# Antibody Fv variants against a DUF424 domain-containing protein

Target, a DUF424 domain-containing protein: MPQLRIRHTQGETLVTICDEELIGEKFEEGELKLEVKNSFYEGKEASVEECINALKEATIANLVGSIVKHAIKAQIINPKNVLRIQDVPHAQMARL

Starting Fv, with heavy and light chains each numbered sequentially: VH: QVELVQSGAEVKKPGESLKISCKGSGYTFTDYSIGWVRQAPGKGLEWMGIINPYNGYARYSPSFQGQVTISADKSISTAYLQWSSLKASDTAMYYCARGNLSQGRFYFDYWGQGTLVTVSS VL: DIALTQPASVSGSPGQSITISCTGTSSDSPGINYVSWYQQHPGKAPKLMIYEATKRPSGVSNRFSGSKSGNTASLTISGLQAEDEADYYCSSLDFETVEIVFGGGTKLTVL

Modelled complex:
Amino acid sequence: MPQLRIRHTQGETLVTICDEELIGEKFEEGELKLEVKNSFYEGKEASVEECINALKEATIANLVGSIVKHAIKAQIINPKNVLRIQDVPHAQMARL
Amino acid sequence: QVELVQSGAEVKKPGESLKISCKGSGYTFTDYSIGWVRQAPGKGLEWMGIINPYNGYARYSPSFQGQVTISADKSISTAYLQWSSLKASDTAMYYCARGNLSQGRFYFDYWGQGTLVTVSS
Amino acid sequence: DIALTQPASVSGSPGQSITISCTGTSSDSPGINYVSWYQQHPGKAPKLMIYEATKRPSGVSNRFSGSKSGNTASLTISGLQAEDEADYYCSSLDFETVEIVFGGGTKLTVL
């Protein structure tokens, strides 16, 4: 289901969350493209609740797939800041 | 009103150390990051790094990692940029800037006046 | 990873409109790099003109507007004035590397 990866680096908490089936895929629409790199998104299977709790502690986050709707509901992501490429939602958040 | 005031111009020789400062006023210093930006004579802006004054953690551009130290003293609302051994290529204008974040987007809203560092024999 | 590409120079006559482009690449955020724009007069510190690609801070003239389309952000200056002659930089946060990136800068000349 969602793959959650948490990295702590130079005082930042970087969280990536992606649907497992999207990892390694590329999406293109017009001039927009999104590559869901294994090295960046591959993590551990986690529940939606675990993902949302991780996002509350994140200083940087990258989200691809089904988790985006849950992050909007949790008021972490503004829906107007979501990019959709071939119907795949992508969103980013920073608290620097 | 927000203000960032930097220490004065420096003329140094290669191999000397240097620490320049950036004092913030008119806001809660620990609520915003402080970035350092270099501009070599006649050249563009280069991000060097950024510090979160609340926790003291600094993040560096790969080009400057290990070349400079960024620090802050939140008790006096001041950020620092320092070199242990200056090179002639460090001759540049150095700006500090306050980092702001709105809707998950980062930008520098206020800038210091700059500190000119000249390194020559 | 993100490189922001700007033209080296642009020029215009007083009263005209000009546009400065900023084109980026990102493997994890294609075409949604929200940029900020900075104006720098010779010998002076940069000044924030646009943030979040389209928003003006208080005190910045409405002659300055920002837009974005695809992987390109644009700064448009309408009613060009002599004091608009300056260098202009775009900047963005790289969400993969957590690095702040500046474009190479564009020199605006008012003829």

All structures and effects on binding described here were computational predictions, not laboratory measurements.

1. The replacements heavy A58Q and light P30L/G31M worsened predicted binding. In the starting design, light P30 had rested against target L32, L83 and I85, heavy A58 had grazed target Q10, and light G31 had no steady partner. The mutant could not be placed reliably on the target, so crowding by the larger side chains was only a possible explanation. The starting design was retained.

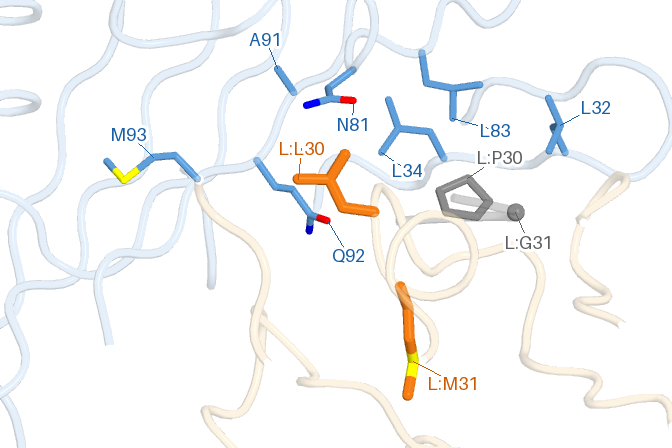
Light P30L/G31M overlaid on the earlier pose near target L32, L34 and L83, with old side chains gray, new ones orange and target residues blue. Each close-up shows one of several predicted models, with close polar atoms joined by dashes; the discussion ignores those that don't recur across predictions.

2. Modeling suggested that, upon heavy N55K/L101Y/Q103N, the binder gained considerable affinity. In CDR-H3, heavy N103 preserved the hydrogen bond to target N78 and added one from its backbone to target N81. Heavy Y101 lay against target R95 alone, whereas leucine had spanned A94 to L96, and heavy position 55 remained without a steady contact. Heavy R59 traded a hydrogen bond to the target T9 backbone for a salt bridge with E12, and the light N71 backbone bonded to target E31. These polar contacts may have contributed, although no replacement was isolated. All three were carried forward.

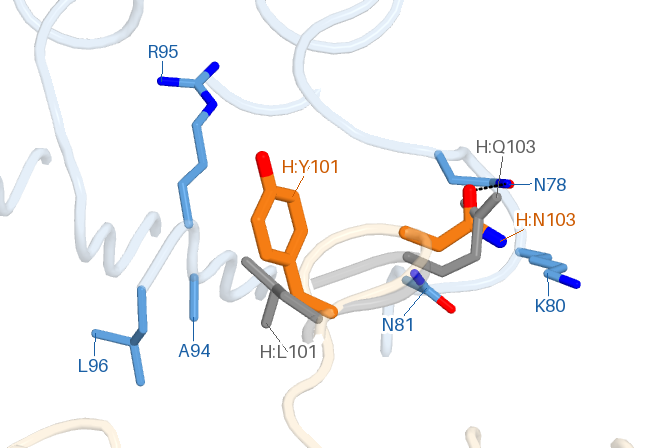
Heavy L101Y/Q103N beside target N78, N81 and A94 to L96.

3. The heavy Y57D/Y101A and light P30A mutant was a better predicted binder than the best design so far. Heavy D57 met target G11 as tyrosine had, and heavy A101 touched target A94 as well as R95. Light A30 contacted target Q92, where proline had most recently contacted H90. Nearby, light S27 and D28 gained hydrogen bonds to target E35 and H90, respectively, and light S29 reached target L32. Removing the rigid proline may have let CDR-L1 settle against these strands. All three replacements were kept.

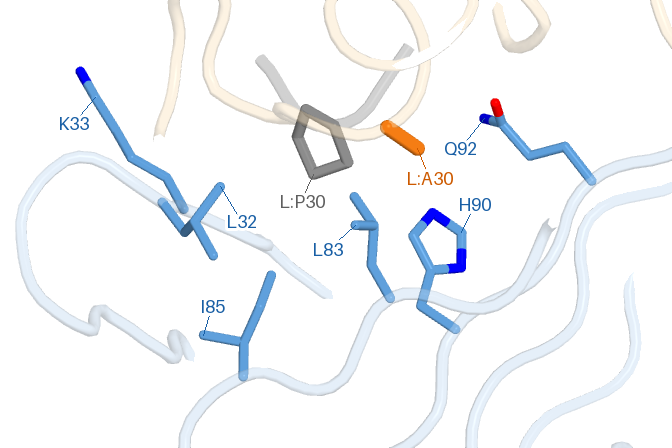
Light P30A beside target L32, H90 and Q92.

4. For the heavy A101Y and light S26G mutant, binding was predicted to improve. The restored tyrosine extended alanine's contacts with target A94 and R95 to L96. Light S26 had only brushed target K33, whereas glycine bonded to it through the backbone, perhaps helped by its flexibility. Heavy N52 replaced heavy F106 against target L96, and the two hydrogen bonds gained in mutant 3 disappeared. Both replacements were carried forward, their contributions unresolved.

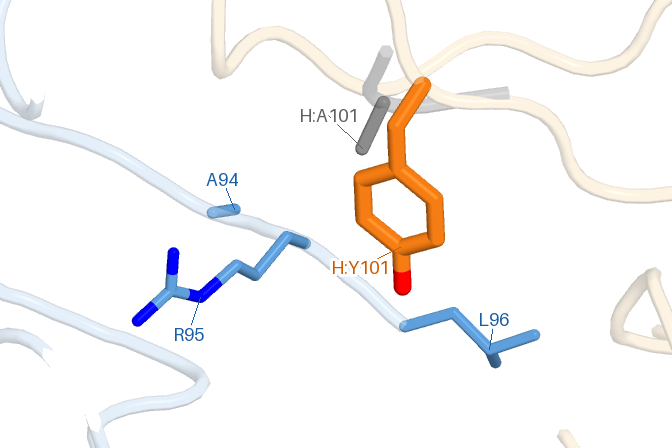
Heavy A101Y beside target A94, R95 and L96.

5. When light D28E/S29V/F95Y was applied, computed binding went down. Light E28 still met target L34 but bonded to H90 instead of the E35 backbone. Light V29 kept the backbone pairing with target K33 but lacked serine's hydroxyl for a second bond. Light Y95 reproduced phenylalanine's contacts. The cost may have lain in CDR-L1 or in bonds lost elsewhere, to target Q10 and K80. Mutant 4 was retained.

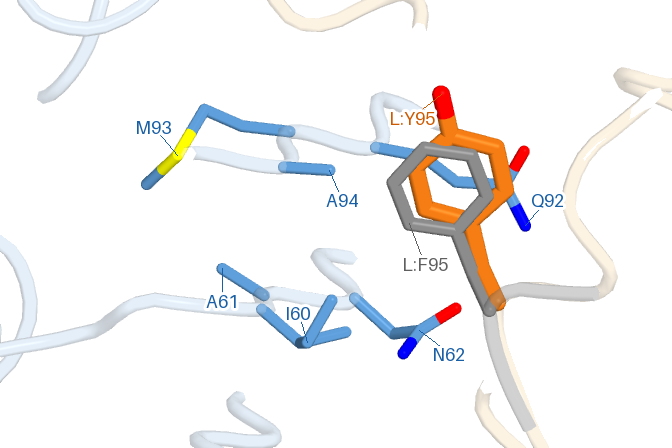
Light F95Y beside target N62 and Q92 to A94.

6. When heavy S33E/G104N and light G26S were introduced, the modeled complex was much weaker. Heavy G104 had paired backbone to backbone with target A94; asparagine bonded there through its side chain instead and touched target M93. Light S26 lost glycine's bond to target K33, while heavy E33, like serine, only skimmed target L96. Either glycine may have supported a favorable loop shape. The mutant was set aside.

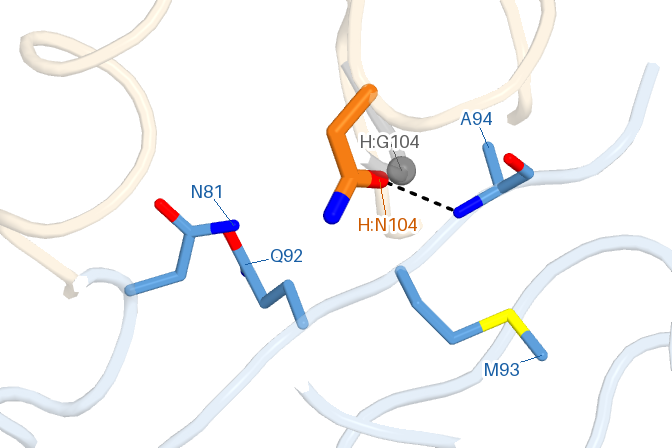
Heavy G104N beside target N81, Q92, M93 and A94.

7. For heavy Y101W and light S29R/E96D, the predicted consequence was much poorer binding. Heavy Y101 had covered target A94 to L96, light S29 had bonded twice to target K33, and light E96 had formed a salt bridge with target K37. Two bulkier residues and a shorter acid could have disturbed these contacts, but no dependable complex emerged to show how. None was kept.

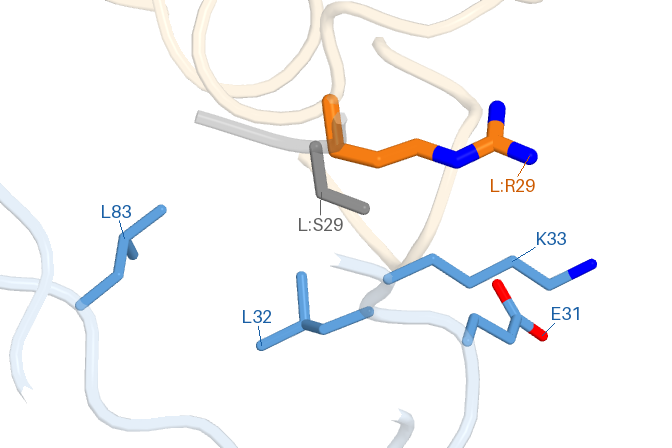
Light S29R beside target E31, L32, K33 and L83.

8. Modeling suggested that, with heavy Y101W/G104N and light A30S, the binder lost much of its affinity. Tryptophan only grazed the target A94 to L96 stretch that tyrosine had covered, and heavy N52 also lost target L96. Heavy N104 kept the backbone pairing with target A94 and bonded to the I76 backbone, while light S30 turned a marginal contact with target H90 into a hydrogen bond. The added bonds apparently did not offset looser packing, and mutant 4 was retained.

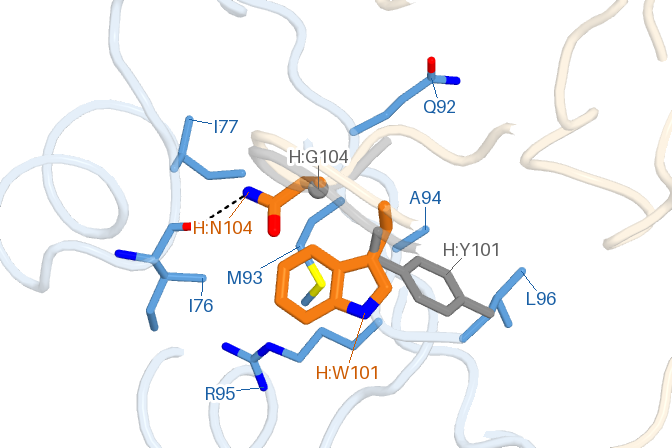
Heavy Y101W/G104N beside target I76 and M93 to L96.

9. The heavy D57Q and light Y34N/E96W mutant was a far worse predicted binder than the best design so far. Light Y34 had hydrogen-bonded to target K80 and N81, but the shorter asparagine held neither. Light W96 stayed against target F40 and reached R7, yet could not replace glutamate's salt bridge with target K37. Heavy Q57 added target Q10 to its G11 contact. The lost polar contacts plausibly outweighed these gains, and the mutant was dropped.

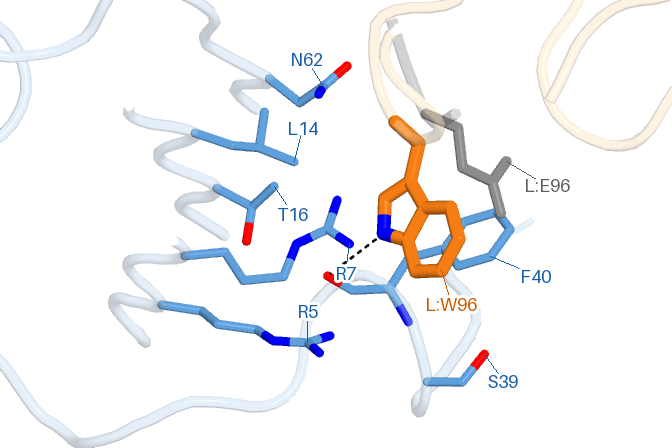
Light E96W beside target R7 and F40.

10. For the heavy N52I and light D28E/S29D mutant, binding was expected to deteriorate. Light D28 and S29 had lain along target L32 to E35 and bonded to its backbone, whereas their successors made only glancing contact. Heavy I52 was likewise looser against target L96 than asparagine had been. Adjacent carboxylates may have suited the strand poorly, even though light A30 gained a backbone pairing with target K33. The replacements were not kept.

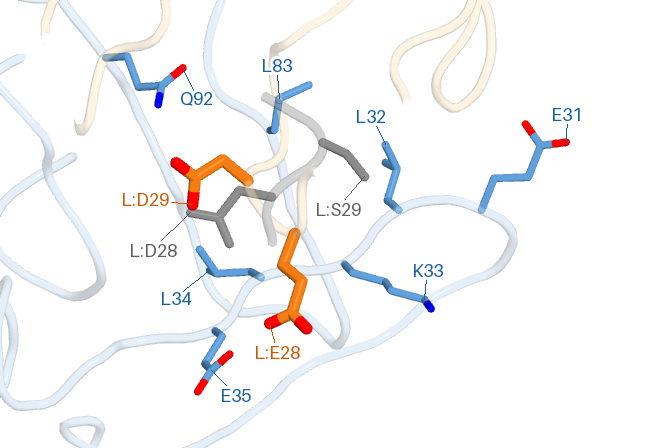
Light D28E/S29D beside target L32 to E35.

11. With heavy D31E/D57Y and light S27Q applied, predicted binding stayed about level. Heavy position 31 remained at the fringe of target L96, and light position 27 at the fringe of target K33. Heavy Y57 contacted target G11 just as aspartate had, suggesting that this contact did not require a charge. Mutant 4 remained the best design so far.

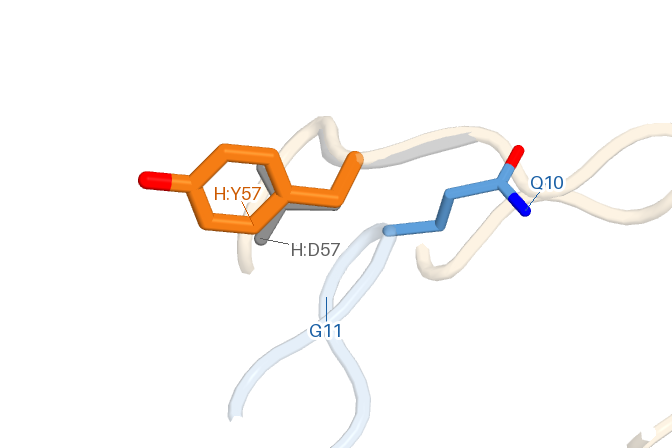
Heavy D57Y beside target Q10 and G11.

12. When heavy A58P/R59Y was introduced, the computed complex was far weaker. Heavy Y59 still lay against target Q10 and E12, but the neutral ring could not form arginine's salt bridge with E12. Heavy P58, like alanine, scarcely reached target Q10, and neighboring heavy D57 lost target G11. Both the missing charge and proline's backbone constraint were plausible causes. Neither replacement was kept.

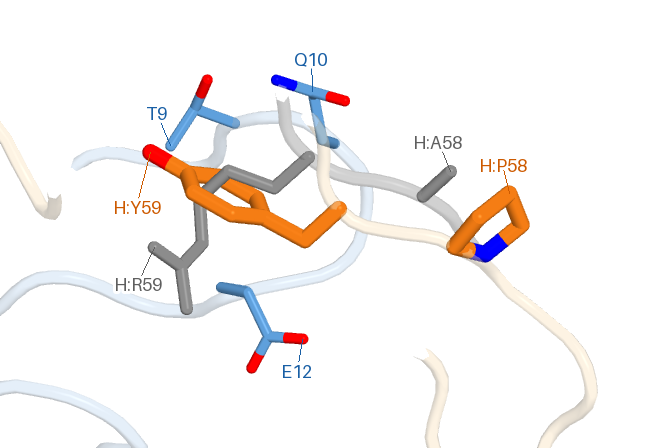
Heavy A58P/R59Y beside target T9, Q10 and E12.

13. The replacements heavy D57P and light Y34P/F95V worsened predicted binding greatly. Heavy P57 lost target G11, and light P34 lost tyrosine's bonds to target K80 and N81. Light V95 touched target I60, N62 and Q92, but gave up phenylalanine's contacts with M93 and A94 and its backbone bond to N62. With three patches altered together, no single cause could be assigned. Mutant 4 was retained.

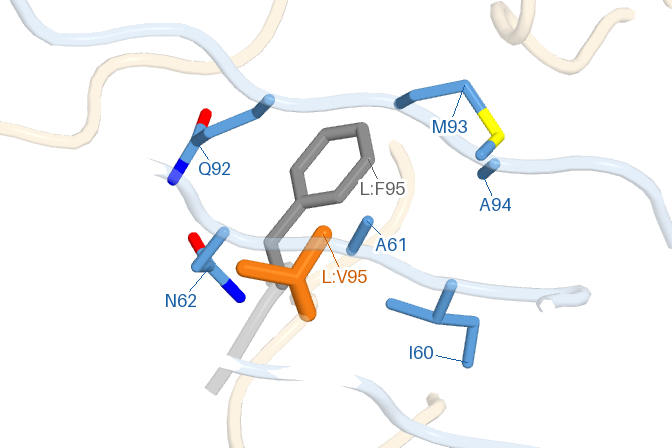
Light F95V beside target I60, N62 and Q92 to A94.

14. Modeling suggested that, upon heavy S33A and light S27M, affinity fell sharply. Heavy S33 had only brushed target L96, and light S27 target K33 and K37; neither successor had a steady partner. These local changes did not explain so large an effect, although heavy N103 and light Y34 also lost contacts around target K80 and N81. The mutant was set aside.

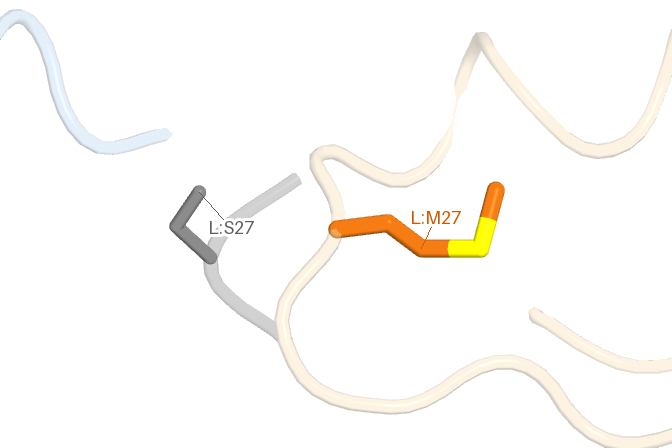
Light S27M, with the earlier binder overlaid on the new pose and no target residue near enough to draw.

15. The heavy D57N/N103G and light F95L mutant was predicted to bind far less well than the best design so far. Previously, heavy D57 had touched target G11, the heavy N103 backbone had bonded to target N81, and light F95 had covered target Q92 to A94. A more flexible CDR-H3 or the missing ring might have mattered, but the mutant's placement was too uncertain to tell. It was not carried forward.

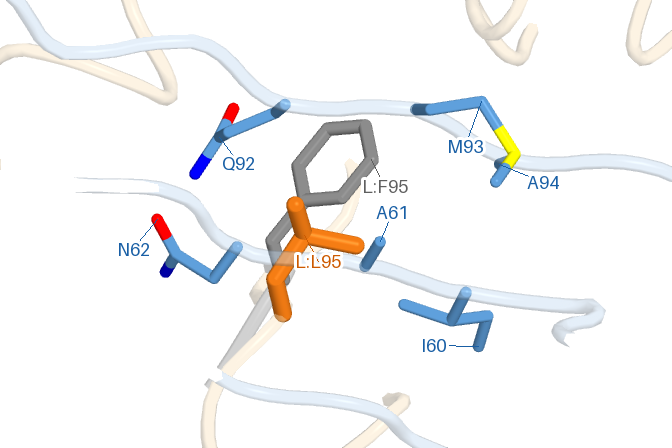
Light F95L beside target N62 and Q92 to A94.

16. For the heavy Y101H and light F95R mutant, modeled binding deteriorated severely. The two original rings had together covered target Q92 to L96. A smaller polar ring and a charged side chain may have suited that stretch poorly, although no trustworthy arrangement of the complex was obtained. Neither replacement was kept.

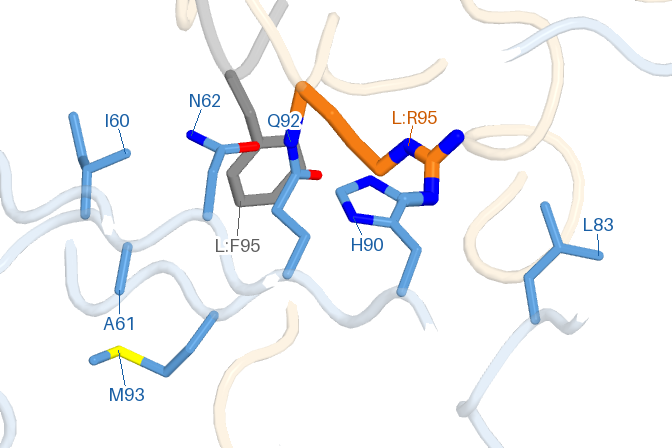
Light F95R beside target I60, N62, Q92 and M93.

Mutant 4 was the best design overall, with a confidently modeled interface and far better predicted binding than the start, from which it differed by heavy N55K/Y57D/L101Y/Q103N and light S26G/P30A.

Final sequence: VH: QVELVQSGAEVKKPGESLKISCKGSGYTFTDYSIGWVRQAPGKGLEWMGIINPYKGDARYSPSFQGQVTISADKSISTAYLQWSSLKASDTAMYYCARGNYSNGRFYFDYWGQGTLVTVSS VL: DIALTQPASVSGSPGQSITISCTGTGSDSAGINYVSWYQQHPGKAPKLMIYEATKRPSGVSNRFSGSKSGNTASLTISGLQAEDEADYYCSSLDFETVEIVFGGGTKLTVL

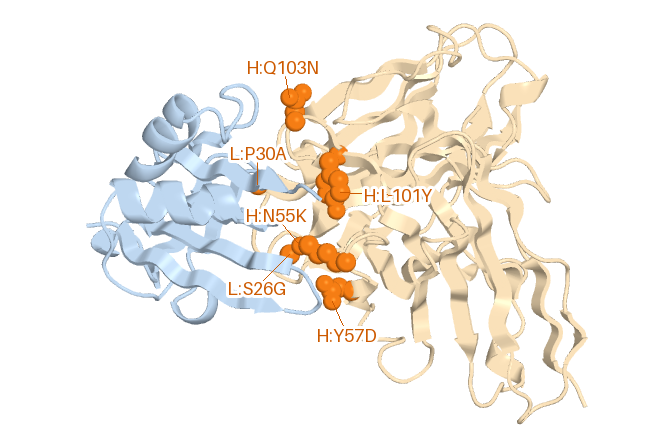
The final complex, with the target pale blue, the binder pale orange and side chains differing from the start as orange spheres.

Taken together, the predictions favored aromatic packing along target Q92 to L96 by light F95 and heavy Y101, although alanine at heavy 101 also appeared in an improved mutant. They favored complementary charges, with heavy R59 facing target E12 and light E96 facing target K37. Small residues in CDR-L1 (light G26, D28, S29 and A30) suited the target strand from L32 to E35, while light Y34 and heavy N103 supplied hydrogen bonds around target N81, and heavy G104 paired with the target A94 backbone. Heavy position 57 accepted aspartate or tyrosine, and heavy position 31 either acid. Since replacements always came in groups, the cautions were inferred: the predictions disfavored removing either salt bridge, replacing light Y34, light F95 or heavy S33, enlarging light S29 or heavy G104, placing tryptophan at heavy 101, and introducing prolines at the interface.